Client: The target is acylphosphatase from Microbacterium: MRRVRVVVEGVVQGVGFRWSTARQAERRDVVGWVRNAGADRVEAELEGGSDAVDAVVDWMRQGPTGSRVDDIAIEEIAPTGATAFELRPSV

The starting design is an 88-residue minibinder: RRLRRRLRRFFDRHFGGGFDDRFVRYMERSLRRHAREFAEEEEYGDDREAYREMLREILLDILEYRFGRFGDEEERRALVDELVEELM

Consultant: Every structure and binding outcome we discuss comes from computation rather than experiment.

Client: Does V80A do anything to predicted binding at all?

Consultant: Not really, it's neutral. The binder's position 80, in helix 4, has no lasting contact with the target as valine or alanine. The binder's R69 gains a hydrogen bond to the backbone of target G38, without evident benefit, so we keep the starting design.

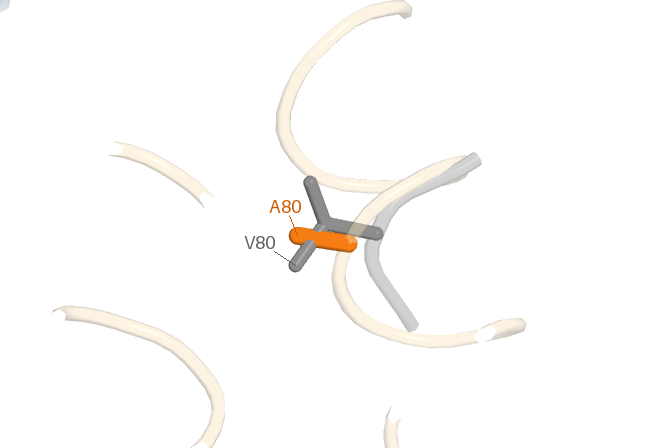
V80A is shown with no target residue close enough to draw; close-ups colour the old side chain gray, the new one orange and target residues blue. In every panel, a dashed line is a polar contact in that particular model; the discussion ignores those that don't recur across predictions.

Client: True or false: E57K+E64W strengthens predicted binding.

Consultant: False; it gets much weaker, and the variant has no reliable placement on the target. In the binder's helix 3, E57 rests against target L87, while E64 forms a salt bridge with target R18 and a hydrogen bond with target S90. Removing two acids and adding a lysine near that arginine probably spoils the charge match, though neither change can be blamed alone. Both are dropped.

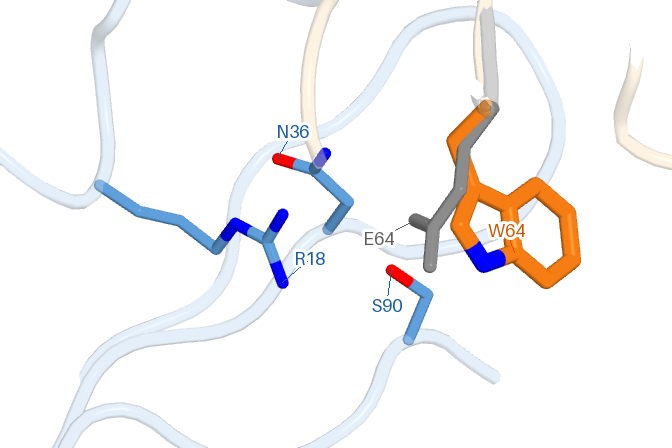
E64W is overlaid on the earlier design's pose, with target R18, N36 and S90.

Client: Is D61E a neutral change as far as binding goes?

Consultant: No, it's predicted to be very detrimental, leaving the binding mode uncertain. D61, in the binder's helix 3, lies against target G14 and hydrogen-bonds to the backbone of target G14, V15 and G16, as well as to target N36. Glutamate keeps the charge but is a carbon longer, which likely pushes the carboxylate out of register with that loop. D61 stays.

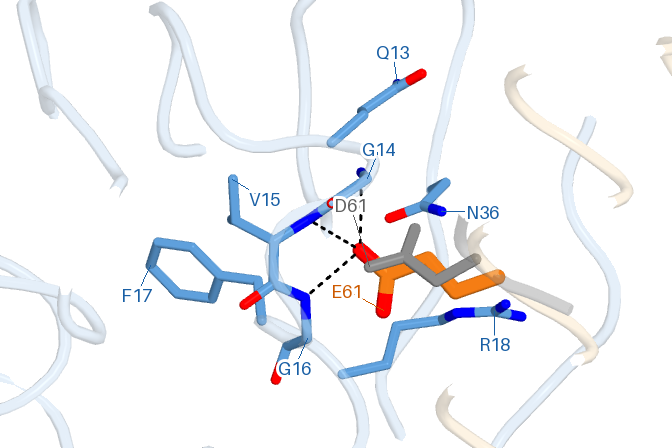
D61E is shown with target residues Q13 through R18 and N36.

Client: Frankly, is E73R bad news for binding?

Consultant: No, the prediction is neutral. E73, in the binder's helix 4, leans on target P89, whereas the arginine finds no stable partner. The binder's E53 also loses contact with target W19. Neither contact appears essential, but there is no gain to carry forward.

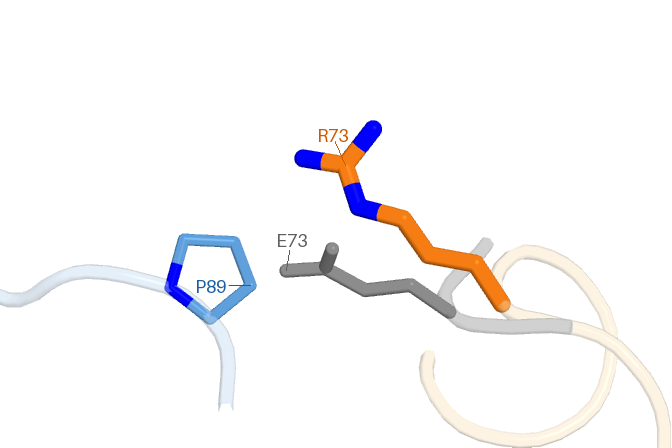
E73R is shown with target P89.

Client: Does H34Y give the target a stronger partner than the best design so far?

Consultant: Yes, a stronger one in the model. H34, in the binder's helix 2, only grazes target V15, G16, W19 and S20. Tyrosine sits against G16 and W19 and hydrogen-bonds to S20 and the backbone of V15 and G16. Its longer reach seems to turn a loose approach into a close fit, outweighing the lost contact between binder E53 and target W19. This becomes the best design so far.

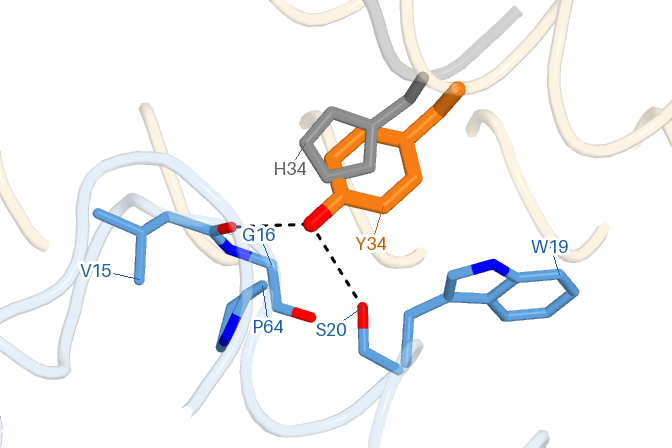
H34Y is shown with target V15, G16, W19, S20 and P64.

Client: What is the predicted binding consequence of L60M?

Consultant: None. Leucine and methionine at this position in the binder's helix 3 both just brush target R18. Swapping one hydrophobic side chain for another adds no interaction, so L60 remains.

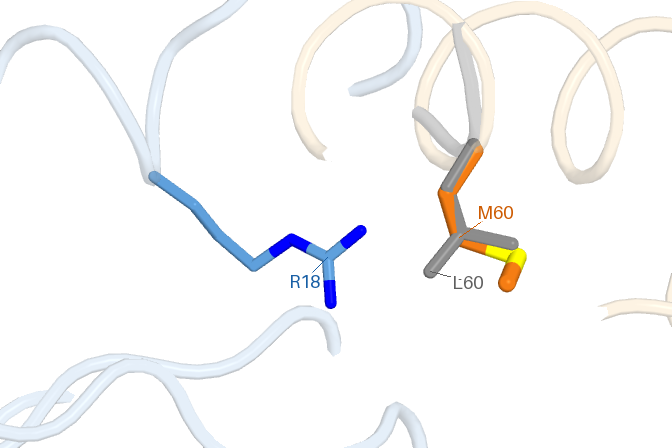
L60M is shown with target R18.

Client: Does E64K affect binding at all?

Consultant: Yes, it sharply weakens predicted binding, and no dependable complex emerges. The change replaces the binder's acid that pairs with target R18 and hydrogen-bonds to target S90 with a positive charge. Repulsion from R18 is a plausible cause, and losing the acid could also account for the earlier variant containing E64W. We keep E64.

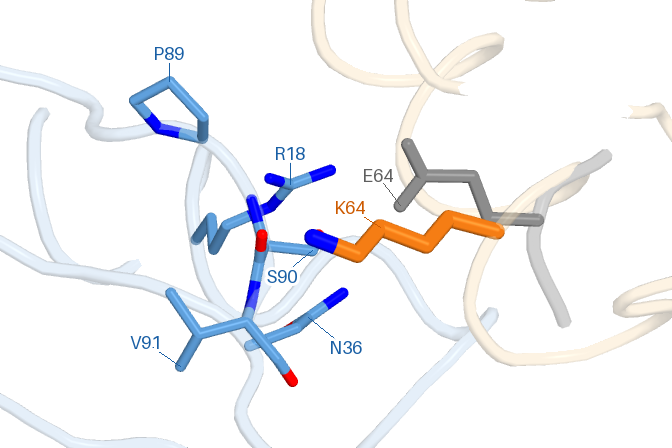
E64K is overlaid on the earlier design's pose, with target R18, N36, P89, S90 and V91.

Client: True or false: Y44E+D61S strengthens binding.

Consultant: False; predicted binding falls steeply, with no trustworthy arrangement of the two proteins. Y44, in a binder loop, lies along target R23 and hydrogen-bonds to it. Glutamate could pair with that arginine but gives up the ring, while serine at binder position 61 lacks the carboxylate that holds the target's G14 to G16 loop. I suspect D61S, given the D61E result, but this variant doesn't separate the changes. Neither is kept.

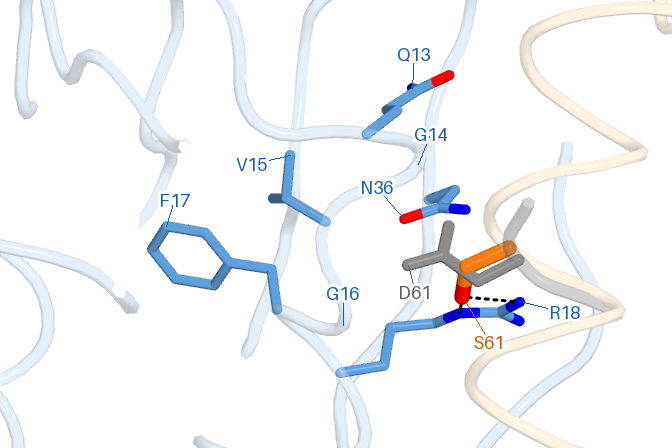
D61S is shown with target residues Q13 through R18 and N36.

Client: Is S30V+Y44I neutral for binding?

Consultant: No, it's predicted to be beneficial. The binder's position 30, in helix 2, makes no persistent target contact before or after. Isoleucine at binder position 44 gives up the hydrogen bond to target R23 but still nestles against it, and binder F38 now meets target W19. Better nonpolar packing may be responsible, though the credit belongs to the pair. Both changes enter the best design so far.

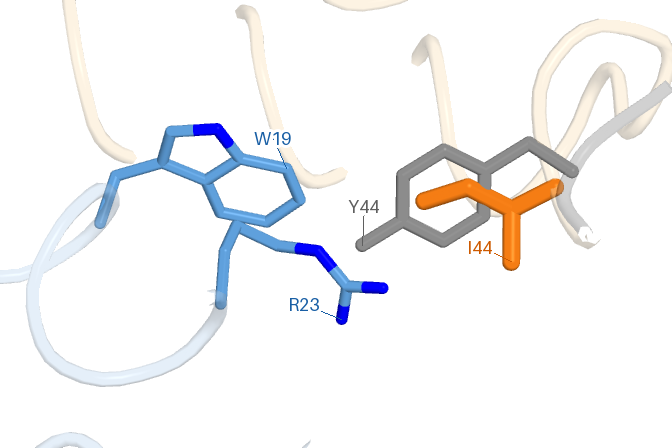
Y44I is shown with target W19 and R23.

Client: Be straight with me: is Y26H bad news for binding?

Consultant: Yes, predicted binding suffers. Histidine, in the binder's helix 2, preserves tyrosine's hydrogen bond to the backbone of target G14, and binder R33 gains one to the backbone of target V15. However, binder F38 loses contact with target W19. The shorter ring may shift how the helix sits, although the contacts don't settle the cause. Y26 stays.

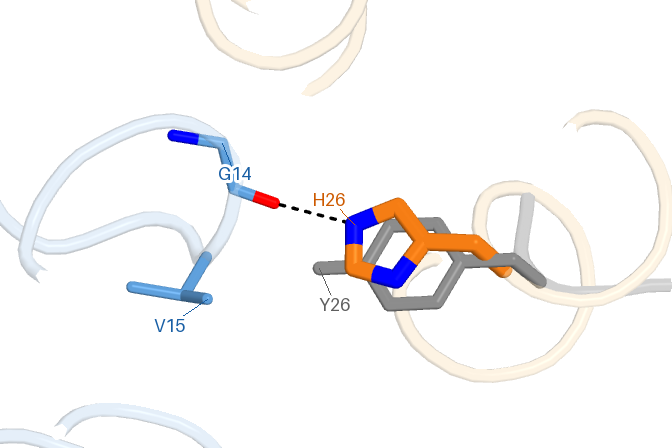
Y26H is shown with target G14 and V15.

Client: Could you check whether I58F makes a stronger partner than the best design so far?

Consultant: No, a far weaker one by prediction, with no convincing docked position. I58, in the binder's helix 3, presses against target W19. Phenylalanine is also hydrophobic, but its broad, rigid ring probably doesn't fit the space that isoleucine fills. We retain I58.

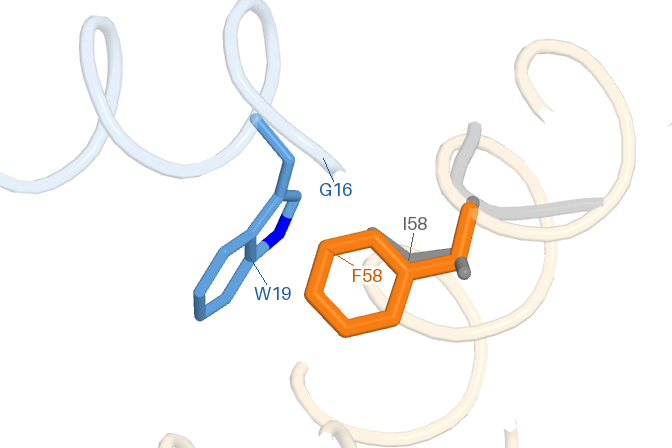
I58F is shown with target G16 and W19.

Client: Give me a verdict on the predicted effect of L60F+E73R on binding.

Consultant: None. The binder's F60 only skims target R18, as leucine does, and this time R73 maintains the contact with target P89. Binder D61 gains a salt bridge to target R18 but loses its hydrogen bond and packing with target G14, while binder F38 parts from target W19. These shifts may roughly cancel, and neither change is adopted.

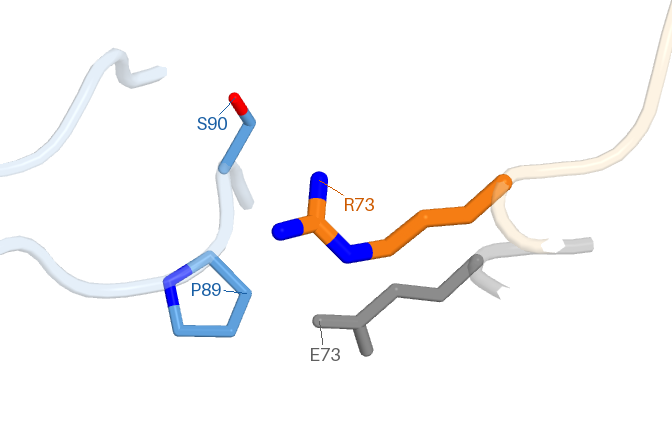
E73R is shown with target P89 and S90.

Client: Does E41D do anything to binding?

Consultant: Yes, it strengthens it in the model. Either acid at this binder loop position forms salt bridges with target R23 and R27. With aspartate, though, binder E43 also pairs with R23, and binder I44 reaches target W19. The shorter side chain may draw the loop into a snugger fit. The E41D variant is now the best design so far.

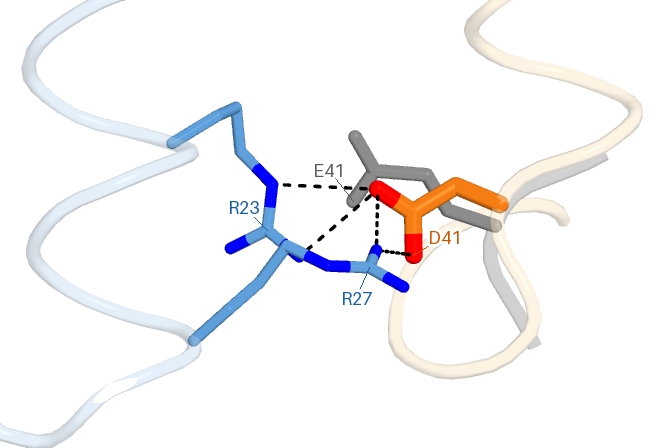
E41D is shown with target R23 and R27.

Client: True or false: R1S+F11L strengthens binding.

Consultant: True, predicted binding improves. Position 1 is at the binder's N-terminus and position 11 is in its helix 1, and neither has a sustained target contact before or after. The contacts therefore don't explain the gain or say which change matters, though an effect on the binder's own fold is possible. Both are carried forward.

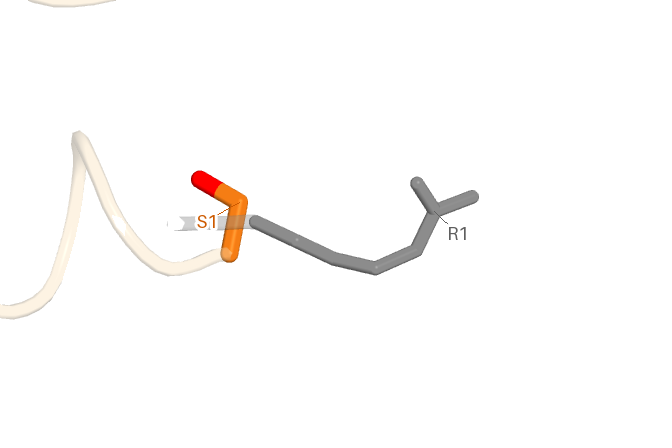
R1S is shown with no target residue close enough to draw.

Client: Is I44K+I58T neutral as far as binding goes?

Consultant: No, it's severely detrimental in the prediction, and the complex is no longer well defined. Both binder isoleucines contact target W19, and I44 also lies against target R23. Lysine brings positive charge toward that arginine, while threonine offers the tryptophan a smaller, more polar surface. Either could hurt, and both are discarded.

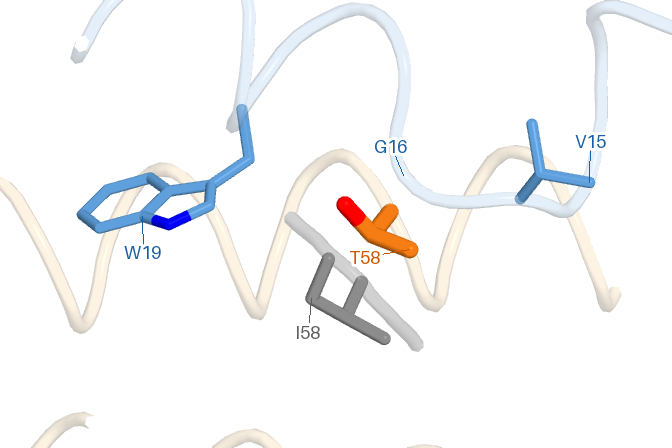
I58T is overlaid on the earlier design's pose, with target V15, G16 and W19.

Client: Honestly, is I58P+L60F bad news for binding?

Consultant: Yes, predicted binding suffers badly, with no credible fit to the target. Proline replaces the binder isoleucine that supports target W19 and, lacking a backbone amide hydrogen, may distort helix 3. Binder L60 is only marginally in contact with target R18, and L60F is tolerated alongside E73R, so proline is the likelier cause. We keep neither change.

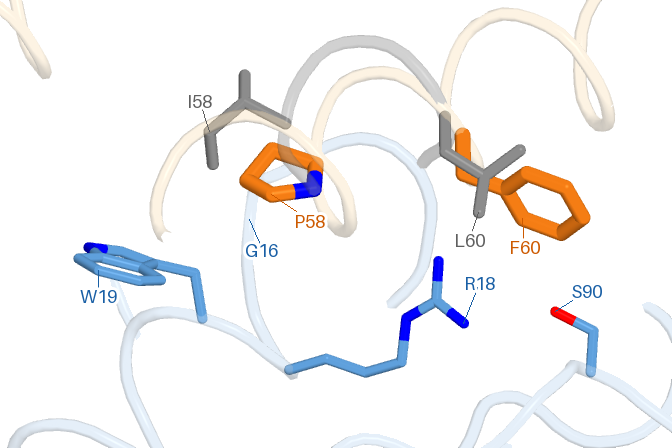
I58P+L60F is overlaid on the earlier design's pose, with target G16, R18, W19 and S90.

Client: Does E43L+E53H offer the target a stronger partner than the best design so far?

Consultant: No, an equivalent one, as modelled. In the binder's loop, leucine forfeits E43's salt bridge with target R23 and only grazes target R23 and R27. In helix 3, histidine settles against target W19, which E53 hardly reaches. Binder D61 also gains a salt bridge to target R18 while losing its contacts with target G14 and its hydrogen bond to the backbone of target V15. Gains and losses appear to balance, so the design stays as it is.

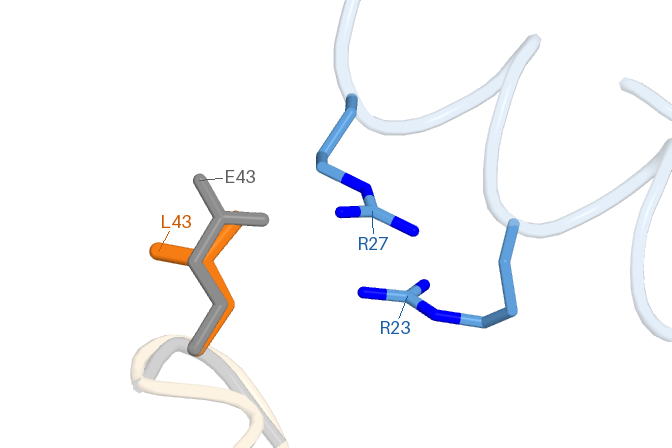
E43L is shown with target R23 and R27.

Client: Sum up the predicted binding consequence of D61Y.

Consultant: Decline. It's a large one, and the binder's position becomes unresolved. Tyrosine puts a bulky, uncharged ring where the binder's aspartate hydrogen-bonds to target N36 and the G14 to G16 backbone. Taken with the glutamate and serine variants, this suggests that the site needs both a carboxylate and a short reach. D61 is retained.

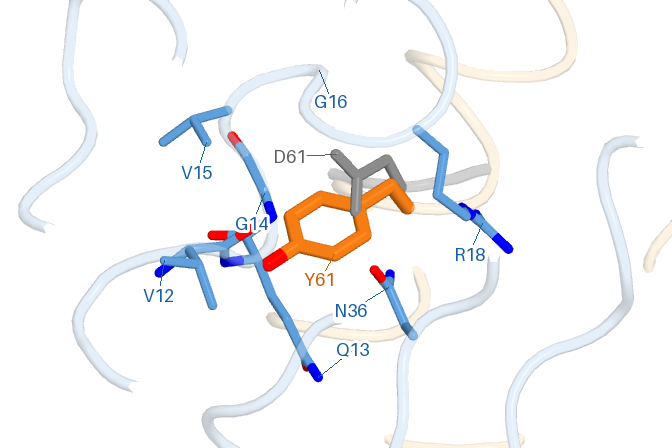
D61Y is overlaid on the earlier design's pose, with target residues V12 through G16, R18 and N36.

Client: Which design comes out best overall?

Consultant: The one carrying R1S+F11L+S30V+H34Y+E41D+Y44I. It is predicted to bind far better than the starting design, with a confidently modelled interface.

Its sequence is: SRLRRRLRRFLDRHFGGGFDDRFVRYMERVLRRYAREFAEDEEIGDDREAYREMLREILLDILEYRFGRFGDEEERRALVDELVEELM

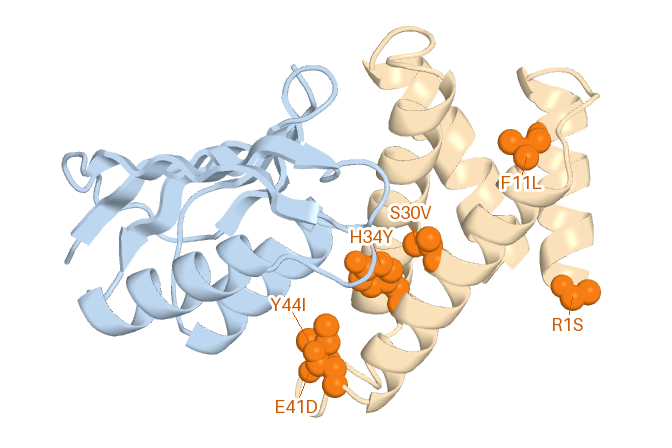
The final complex shows the target in pale blue and the binder in pale orange, with side chains that differ from the start as orange spheres.

Client: What does this target want from a binder?

Consultant: The predictions favor a short acid and well-placed tyrosines around the target's Q13 to G16 loop. The binder's D61, Y26 and Y34 hydrogen-bond to its backbone, and Y65 rests against it. Tyrosine does better than histidine at both 26 and 34.

Target W19 favors a fitted hydrophobic surround, supplied by the binder's Y34, F38, I44, M54 and I58. Every variant replacing I58 fares much worse, so added bulk, polarity and proline all look risky there.

The target's arginines favor acids. In the final model, the binder's D41 pairs with target R23 and R27, E43 with R23, and E57 with R18. Binder E64, paired with R18 in earlier models, keeps its hydrogen bond to target S90. At the edges, binder R33 engages target T65, and binder R69 engages target S90 and V91.

Binder positions 60, 73 and 80 tolerate the changes tried, with no predicted gain. The predictions argue most strongly against replacing D61, even with glutamate, reshaping I58, or putting a positive charge at 64.